Student: The target is a Lar family restriction alleviation protein from Dorea: MKYSERLKPCPFCGKKAEFRTNTTGTNGENFKYRFNIRCRNCGMNSSHIYGVEITFRNGDFVIIEDESDKAVEEWNRRAEDGKTD

The starting design is a 65-residue minibinder: PKVIEVRFPRYSEEAVERLRKQGVRPRRDGGILTVRVKSKRAKSFLKFLFSMSDYDFEIIFGKPN

In silico complex, binder last:
Amino acid sequence: MKYSERLKPCPFCGKKAEFRTNTTGTNGENFKYRFNIRCRNCGMNSSHIYGVEITFRNGDFVIIEDESDKAVEEWNRRAEDGKTD
Amino acid sequence: PKVIEVRFPRYSEEAVERLRKQGVRPRRDGGILTVRVKSKRAKSFLKFLFSMSDYDFEIIFGKPN
Repeated sequence: MKYSERLKPCPFCGKKAEFRTNTTGTNGENFKYRFNIRCRNCGMNSSHIYGVEITFRNGDFVIIEDESDKAVEEWNRRAEDGKTD
Repeated sequence: PKVIEVRFPRYSEEAVERLRKQGVRPRRDGGILTVRVKSKRAKSFLKFLFSMSDYDFEIIFGKPN
């Protein structure tokens, strides 16, 4: 299941959440972007901005950082905490 | 060879046209647009993707079989 498909509904309005790309940057070999998770309806944002960074070595990519799973898990934790409390 | 899968959470015909001009064939999956790229082409595609301002995306990094 892909990251955006794993996102639970917004804990405030119950509508769909999605990845939102904030910034991108590259020098041609290293690729870095930052993103957050945002409700499409009410505009609620995740509490953090997360990063992905890769670089190319020997014609293939190497992952330096990928916070995508962490972002989903933290968003979903907020959704569950809102329901259980 | 490794692959990347890029998903655009908001389908748009403009995005489809721009992707086709780059030589990839995006797939529509409901409201999501998906592109899979092999590592040999990933660098050039990521340069293009990062030039596509105002499009949100997520990237899934695959591994060789």

Where do they meet?

Tutor: The site includes the target's N-terminal Lys2, Tyr3 and Ser4, a stretch from Glu18 to Thr26, and hydrophobic strand residues such as Phe31, Tyr33, Ile54, Phe56 and Phe61. All structures and outcomes here are computed, not measured.

Student: What does I4M do in the binder's first strand?

Tutor: Computed binding holds about level, so the starting design remains the incumbent, the best so far. Methionine rests against target Phe61 as isoleucine does, suggesting that either hydrophobic side chain can serve.

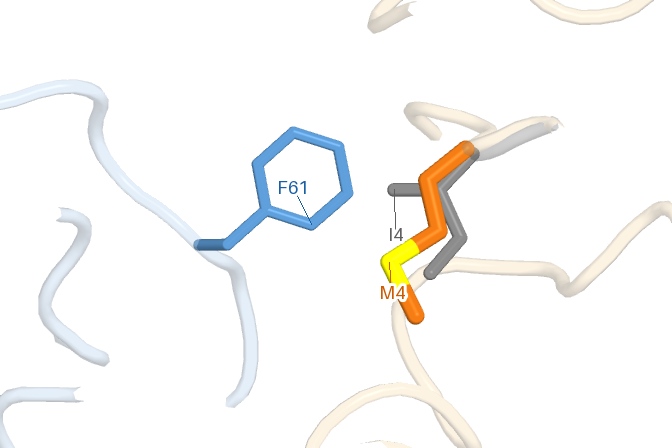
I4M is shown with the old side chain in gray, the new one in orange and target Phe61 in blue. Here and below, any dashes link polar atoms that lie close in one sampled model; the text follows the consensus of the predictions, so the two can differ.

Student: And P9R, in the following loop?

Tutor: It is predicted to be harmless, but is not kept. Binder Pro9 only grazes the target, and arginine brings a positive charge near target Lys16 and Arg40 without evident cost.

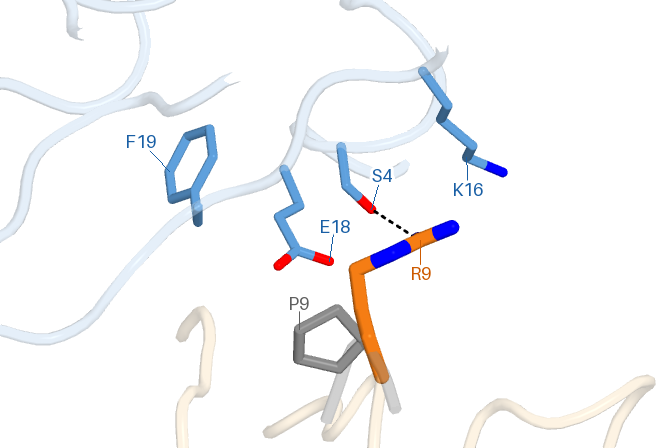
P9R is shown with target Ser4, Lys16, Glu18 and Phe19.

Student: What about D29H, in the second strand?

Tutor: This mutant roughly ties in the prediction, so Asp29 stays. Histidine removes a negative charge near target Glu5 but finds no lasting contact of its own.

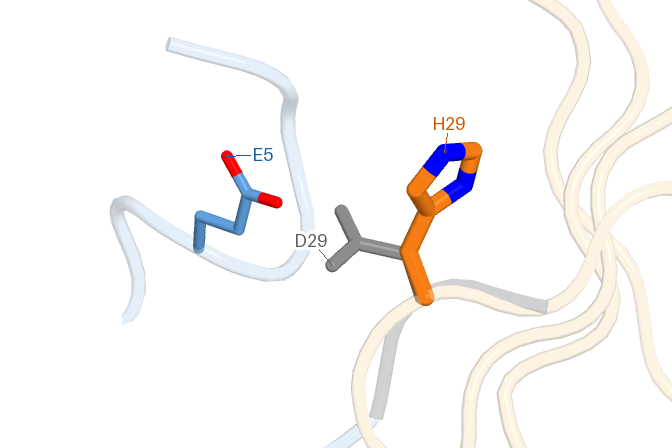
D29H is shown with target Glu5.

Student: How does V3Y fare in the first strand?

Tutor: It is expected to make little difference, and Val3 stays. Both side chains merely brush target Phe61, so the larger ring adds little to the interface.

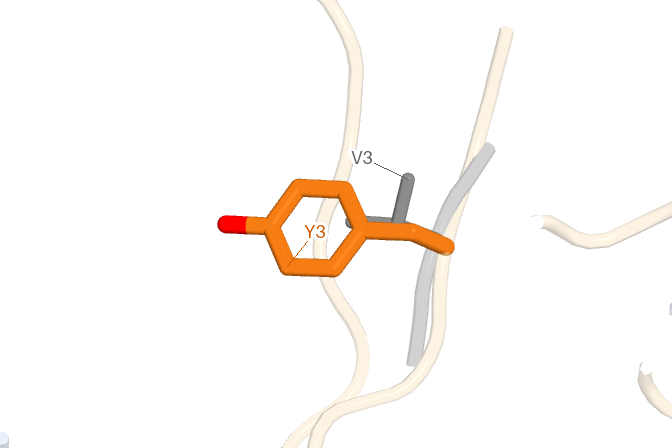
V3Y is shown with no target residue near enough to draw.

Student: What happens with P9E?

Tutor: Computed binding is about unchanged, and Pro9 remains. Glutamate forms a salt bridge with target Lys16 and a hydrogen bond with target Ser4, but sits near the target's negative Glu18. Neither charge offers a net advantage here.

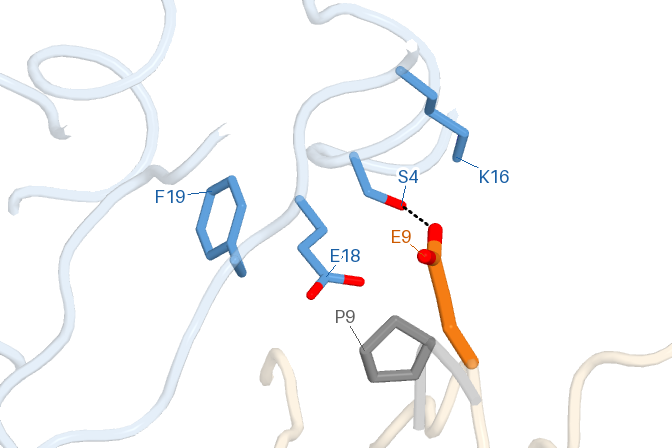
P9E is shown with target Ser4, Lys16, Glu18 and Phe19.

Student: And I59M, in the fourth strand?

Tutor: It comes out ahead in the prediction and becomes the incumbent. Methionine lies against target Tyr33, as isoleucine does, while binder Leu46 gains contact with target Ile54. The flexible, unbranched chain may let the neighboring hydrophobic surfaces settle together.

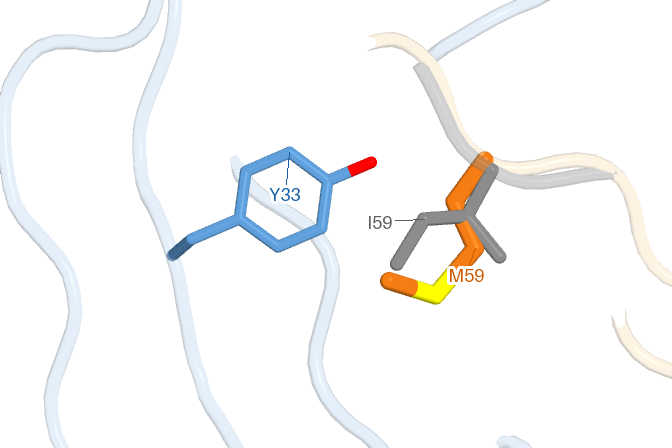
I59M is shown with target Tyr33.

Student: What does adding R7Y in the first strand do?

Tutor: Computed binding goes up, making I59M+R7Y the incumbent. Binder Arg7 forms a salt bridge with target Glu5, but also lies against the target's positive Lys2. Tyrosine gives up the bridge and keeps the lysine contact, probably benefiting from an uncharged ring where like charges would repel. The backbone of binder Phe50 also gains a hydrogen bond to target Thr24.

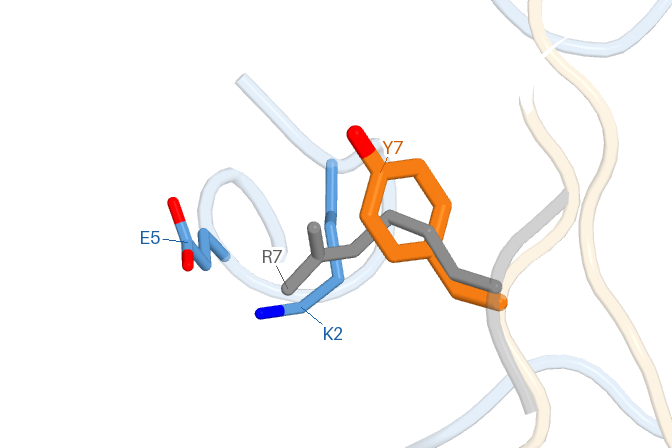
R7Y is shown with target Lys2 and Glu5.

Student: How about I32T, in the third strand?

Tutor: It is about equal to the incumbent by the score and is not adopted. Isoleucine's packing against target Lys2 gives way to a hydrogen bond with the same residue, apparently an even trade.

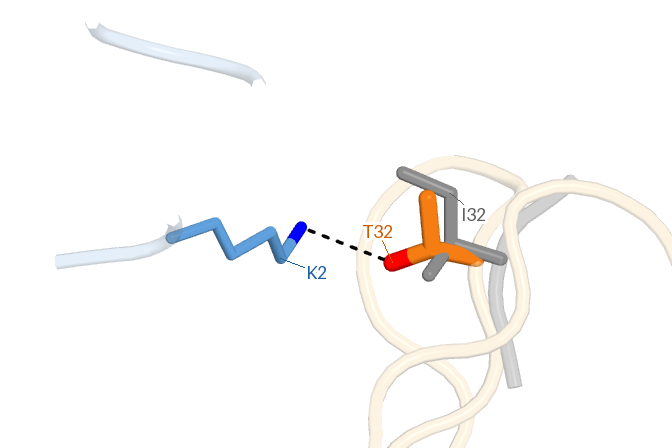
I32T is shown with target Lys2.

Student: What does F50P do in the second helix?

Tutor: It is expected to hurt, so Phe50 stays. The ring spreads across target Thr24, Gly25, Thr26, Phe31, Lys32 and Tyr33, of which proline reaches only Thr24 and Gly25. Lost aromatic packing is the likely cause, and proline may also strain the helix.

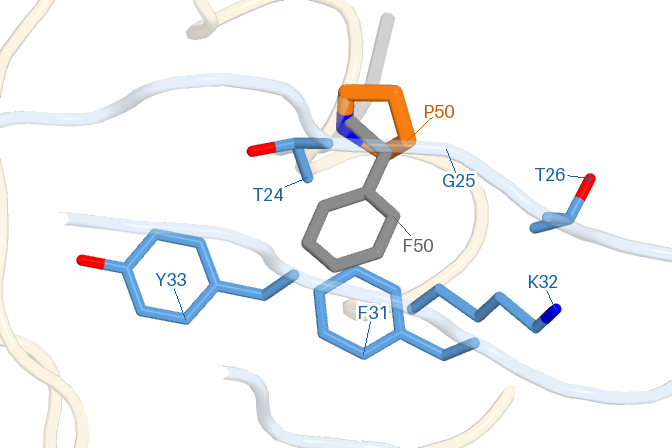
F50P is shown with target Thr24 to Thr26 and Phe31 to Tyr33.

Student: And F57A, in the loop before the fourth strand?

Tutor: That mutant comes out behind in the prediction and is dropped. Alanine preserves the backbone hydrogen bond to target Thr21 but loses the ring's packing against target Thr21, Thr24 and Tyr33. The backbone bond seems unable to compensate.

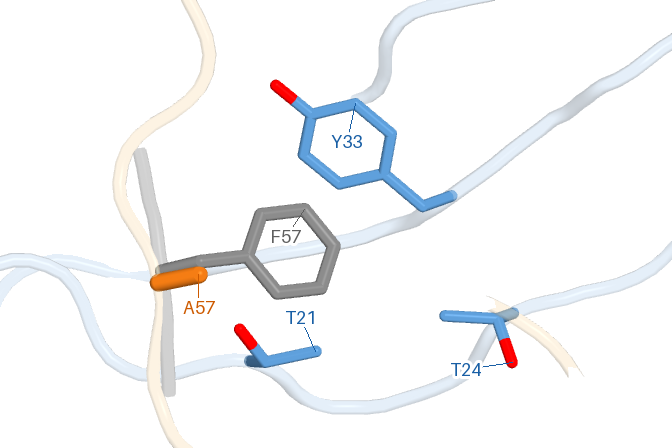
F57A is shown with target Thr21, Thr24 and Tyr33.

Student: What about A42Y, in the second helix?

Tutor: Computed binding goes down, and Ala42 remains. Tyrosine keeps alanine's contact with target Phe56 and reaches target Phe61, but binder Ser39 loses its hold on target Asp60 and Phe61, including a hydrogen bond to the aspartate. The bulky ring may push that neighbor away.

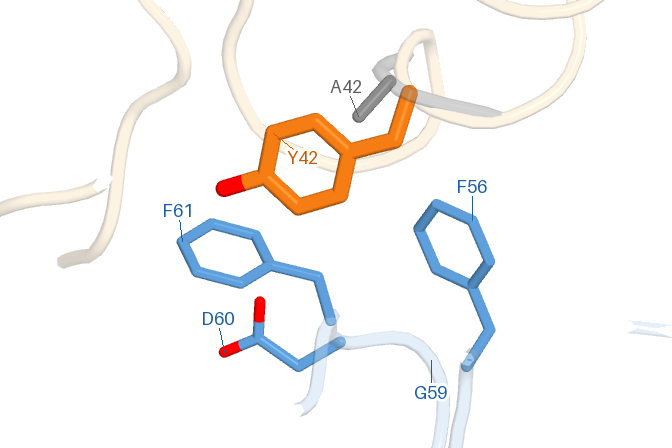
A42Y is shown with target Phe56, Gly59, Asp60 and Phe61.

Student: How does E58M fare in the fourth strand?

Tutor: It is inferior by the score and is set aside. Binder Glu58 fits against target Lys2, Tyr3, Ser4 and Phe19, hydrogen bonding to the backbone of Tyr3 and Ser4 and to the serine side chain. Methionine touches target Tyr3, Phe19 and Phe35 but makes none of those bonds, which probably outweighs its new packing.

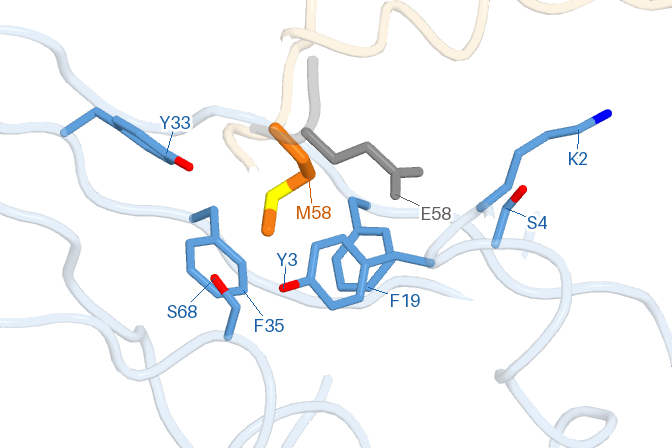
E58M is shown with target residues including Lys2, Tyr3, Ser4, Phe19 and Phe35.

Student: What happens with F50N?

Tutor: The replacement is predicted to be harmful and is not kept. Asparagine hydrogen bonds to target Thr24, Thr26 and the backbone of Gly25, yet loses phenylalanine's contacts with target Phe31, Lys32 and Tyr33. Proline loses these too, which points to the value of the broad ring.

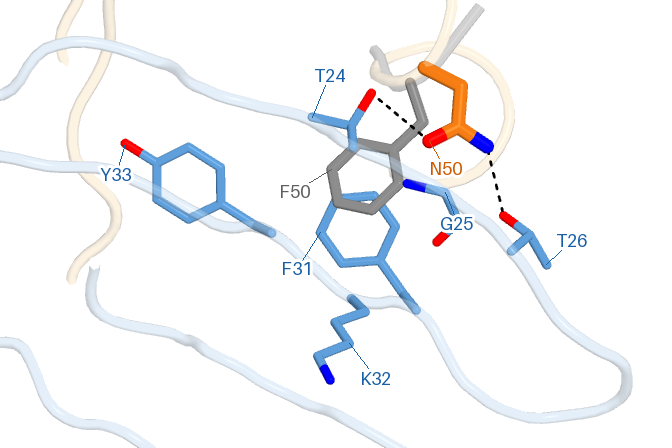
F50N is shown with target Thr24 to Thr26 and Phe31 to Tyr33.

Student: And I4G?

Tutor: It comes out far behind in the prediction, so Ile4 stays. Glycine removes the side chain that meets target Phe61 and may loosen the binder's strand. The mutant cannot be placed reliably on the target, so its contacts are unknown.

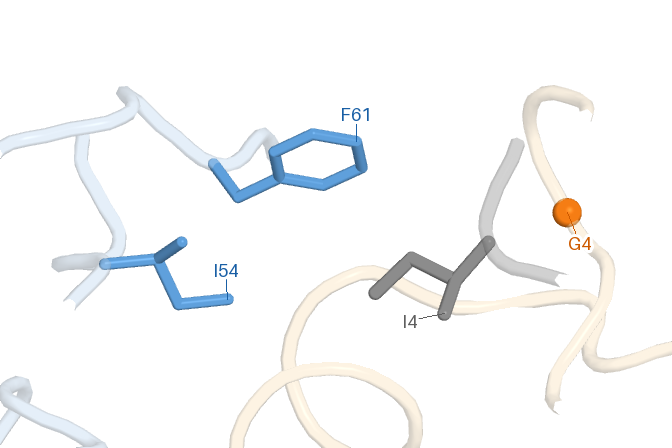
I4G is overlaid on the incumbent's pose, with target Ile54 and Phe61.

Student: What does E58N do?

Tutor: Computed binding goes down, leaving the incumbent in place. Asparagine retains contact with target Tyr3 and Phe19 but lacks glutamate's hydrogen bonds to target Tyr3 and Ser4. Although polar, it is uncharged and perhaps too short.

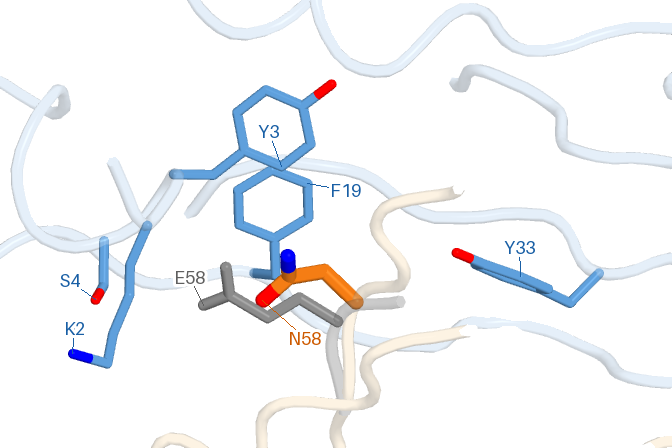
E58N is shown with target Lys2, Tyr3, Ser4, Phe19 and Tyr33.

Student: How about L46R, in the second helix?

Tutor: It is expected to hurt greatly and is discarded. Binder Leu46 nestles among target Phe31, Ile54 and Phe56, whereas arginine instead hydrogen bonds to target Thr26. Binder Lys43 also loses its salt bridge to target Glu29 and its packing against target Phe31 and Phe56. This oily patch probably cannot accommodate the charge.

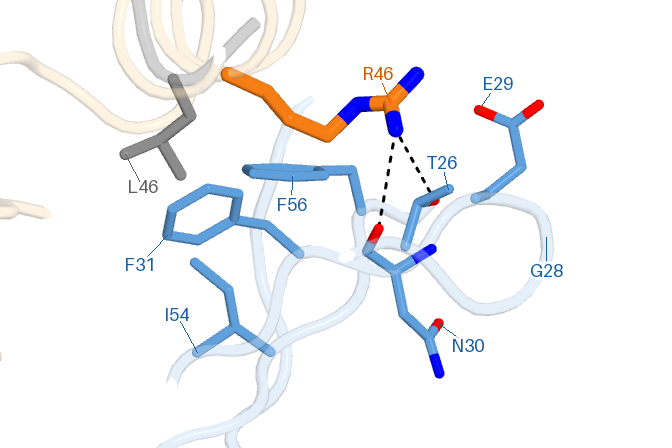
L46R is shown with target residues including Thr26, Glu29, Phe31, Ile54 and Phe56.

Student: And Y55N, in the loop after that helix?

Tutor: It is predicted to be harmless, though Tyr55 is retained. Either residue only skims target Thr21, so this ring seems to contribute little to the interface.

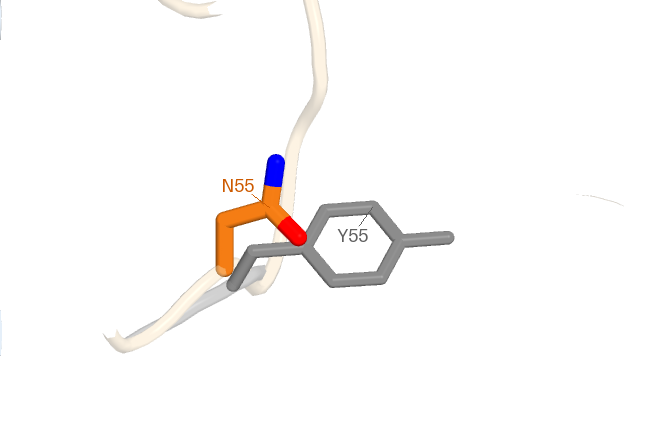
Y55N is shown with no target residue near enough to draw.

Student: What happens with I4N?

Tutor: This mutant is far inferior by the score and is dropped. A polar group replaces the isoleucine against target Phe61, and no dependable bound arrangement emerges. With methionine tolerated but glycine and asparagine not, the position appears to need hydrophobic bulk, for the interface, the fold or both.

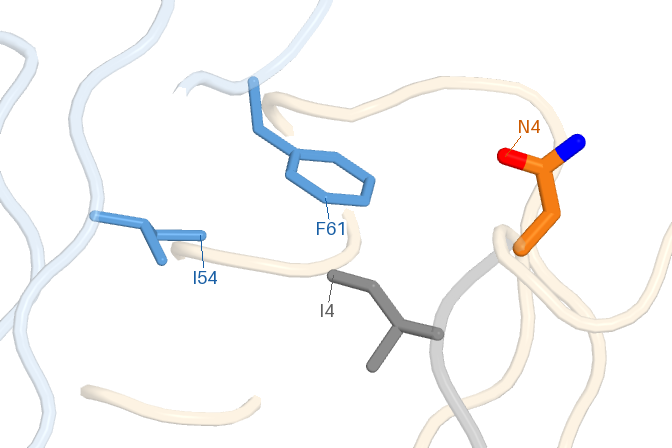
I4N is overlaid on the incumbent's pose, with target Ile54 and Phe61.

Student: How does E58T fare?

Tutor: It comes out behind in the prediction, and Glu58 stays. Of glutamate's contacts, threonine keeps only target Phe19. As with methionine and asparagine, the hydrogen bonds to target Tyr3 and Ser4 vanish, and a new salt bridge between binder Asp29 and target Lys2 apparently cannot make up for them.

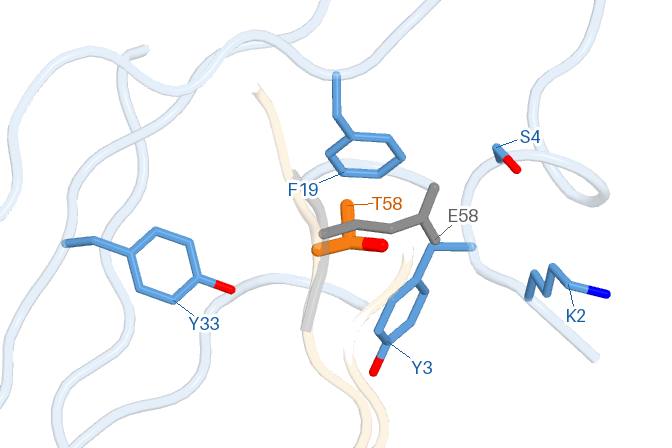
E58T is shown with target Lys2, Tyr3, Ser4, Phe19 and Tyr33.

Student: Which design is best overall?

Tutor: I59M+R7Y, which has a confidently modelled interface and is predicted to bind better than the start: PKVIEVYFPRYSEEAVERLRKQGVRPRRDGGILTVRVKSKRAKSFLKFLFSMSDYDFEMIFGKPN

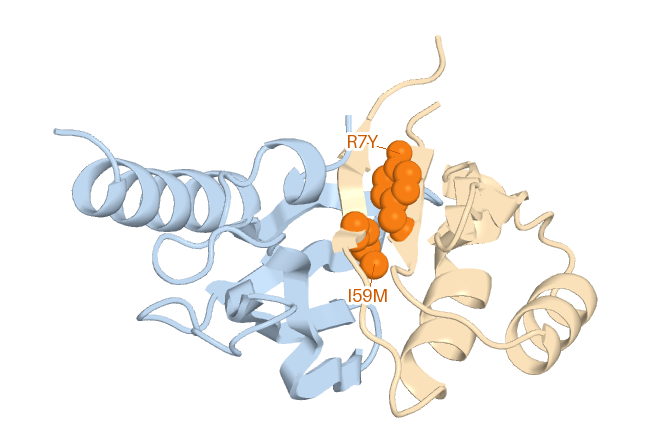
The final complex is shown with the target in pale blue, the binder in pale orange and the I59M+R7Y side chains as orange spheres.

Student: So what does this target want from a binder?

Tutor: The predictions favor hydrophobic side chains against the target's strands. On the binder, that means isoleucine or methionine at position 4 against target Phe61, and leucine at 46 among target Phe31, Ile54 and Phe56. Around target Tyr33, they favor aromatic rings at binder positions 50 and 57, and methionine over isoleucine at 59. At the target's N-terminus, they favor binder Glu58 for its hydrogen bonds, and tyrosine over arginine at binder position 7 beside target Lys2.

They disfavor glycine or asparagine at binder position 4 and arginine at 46 most strongly. They also count against removing the rings at 50 or 57, crowding 42 with tyrosine, or giving up the hydrogen bonds at 58. The replacements tried at binder positions 3, 9, 29, 32 and 55 make little predicted difference.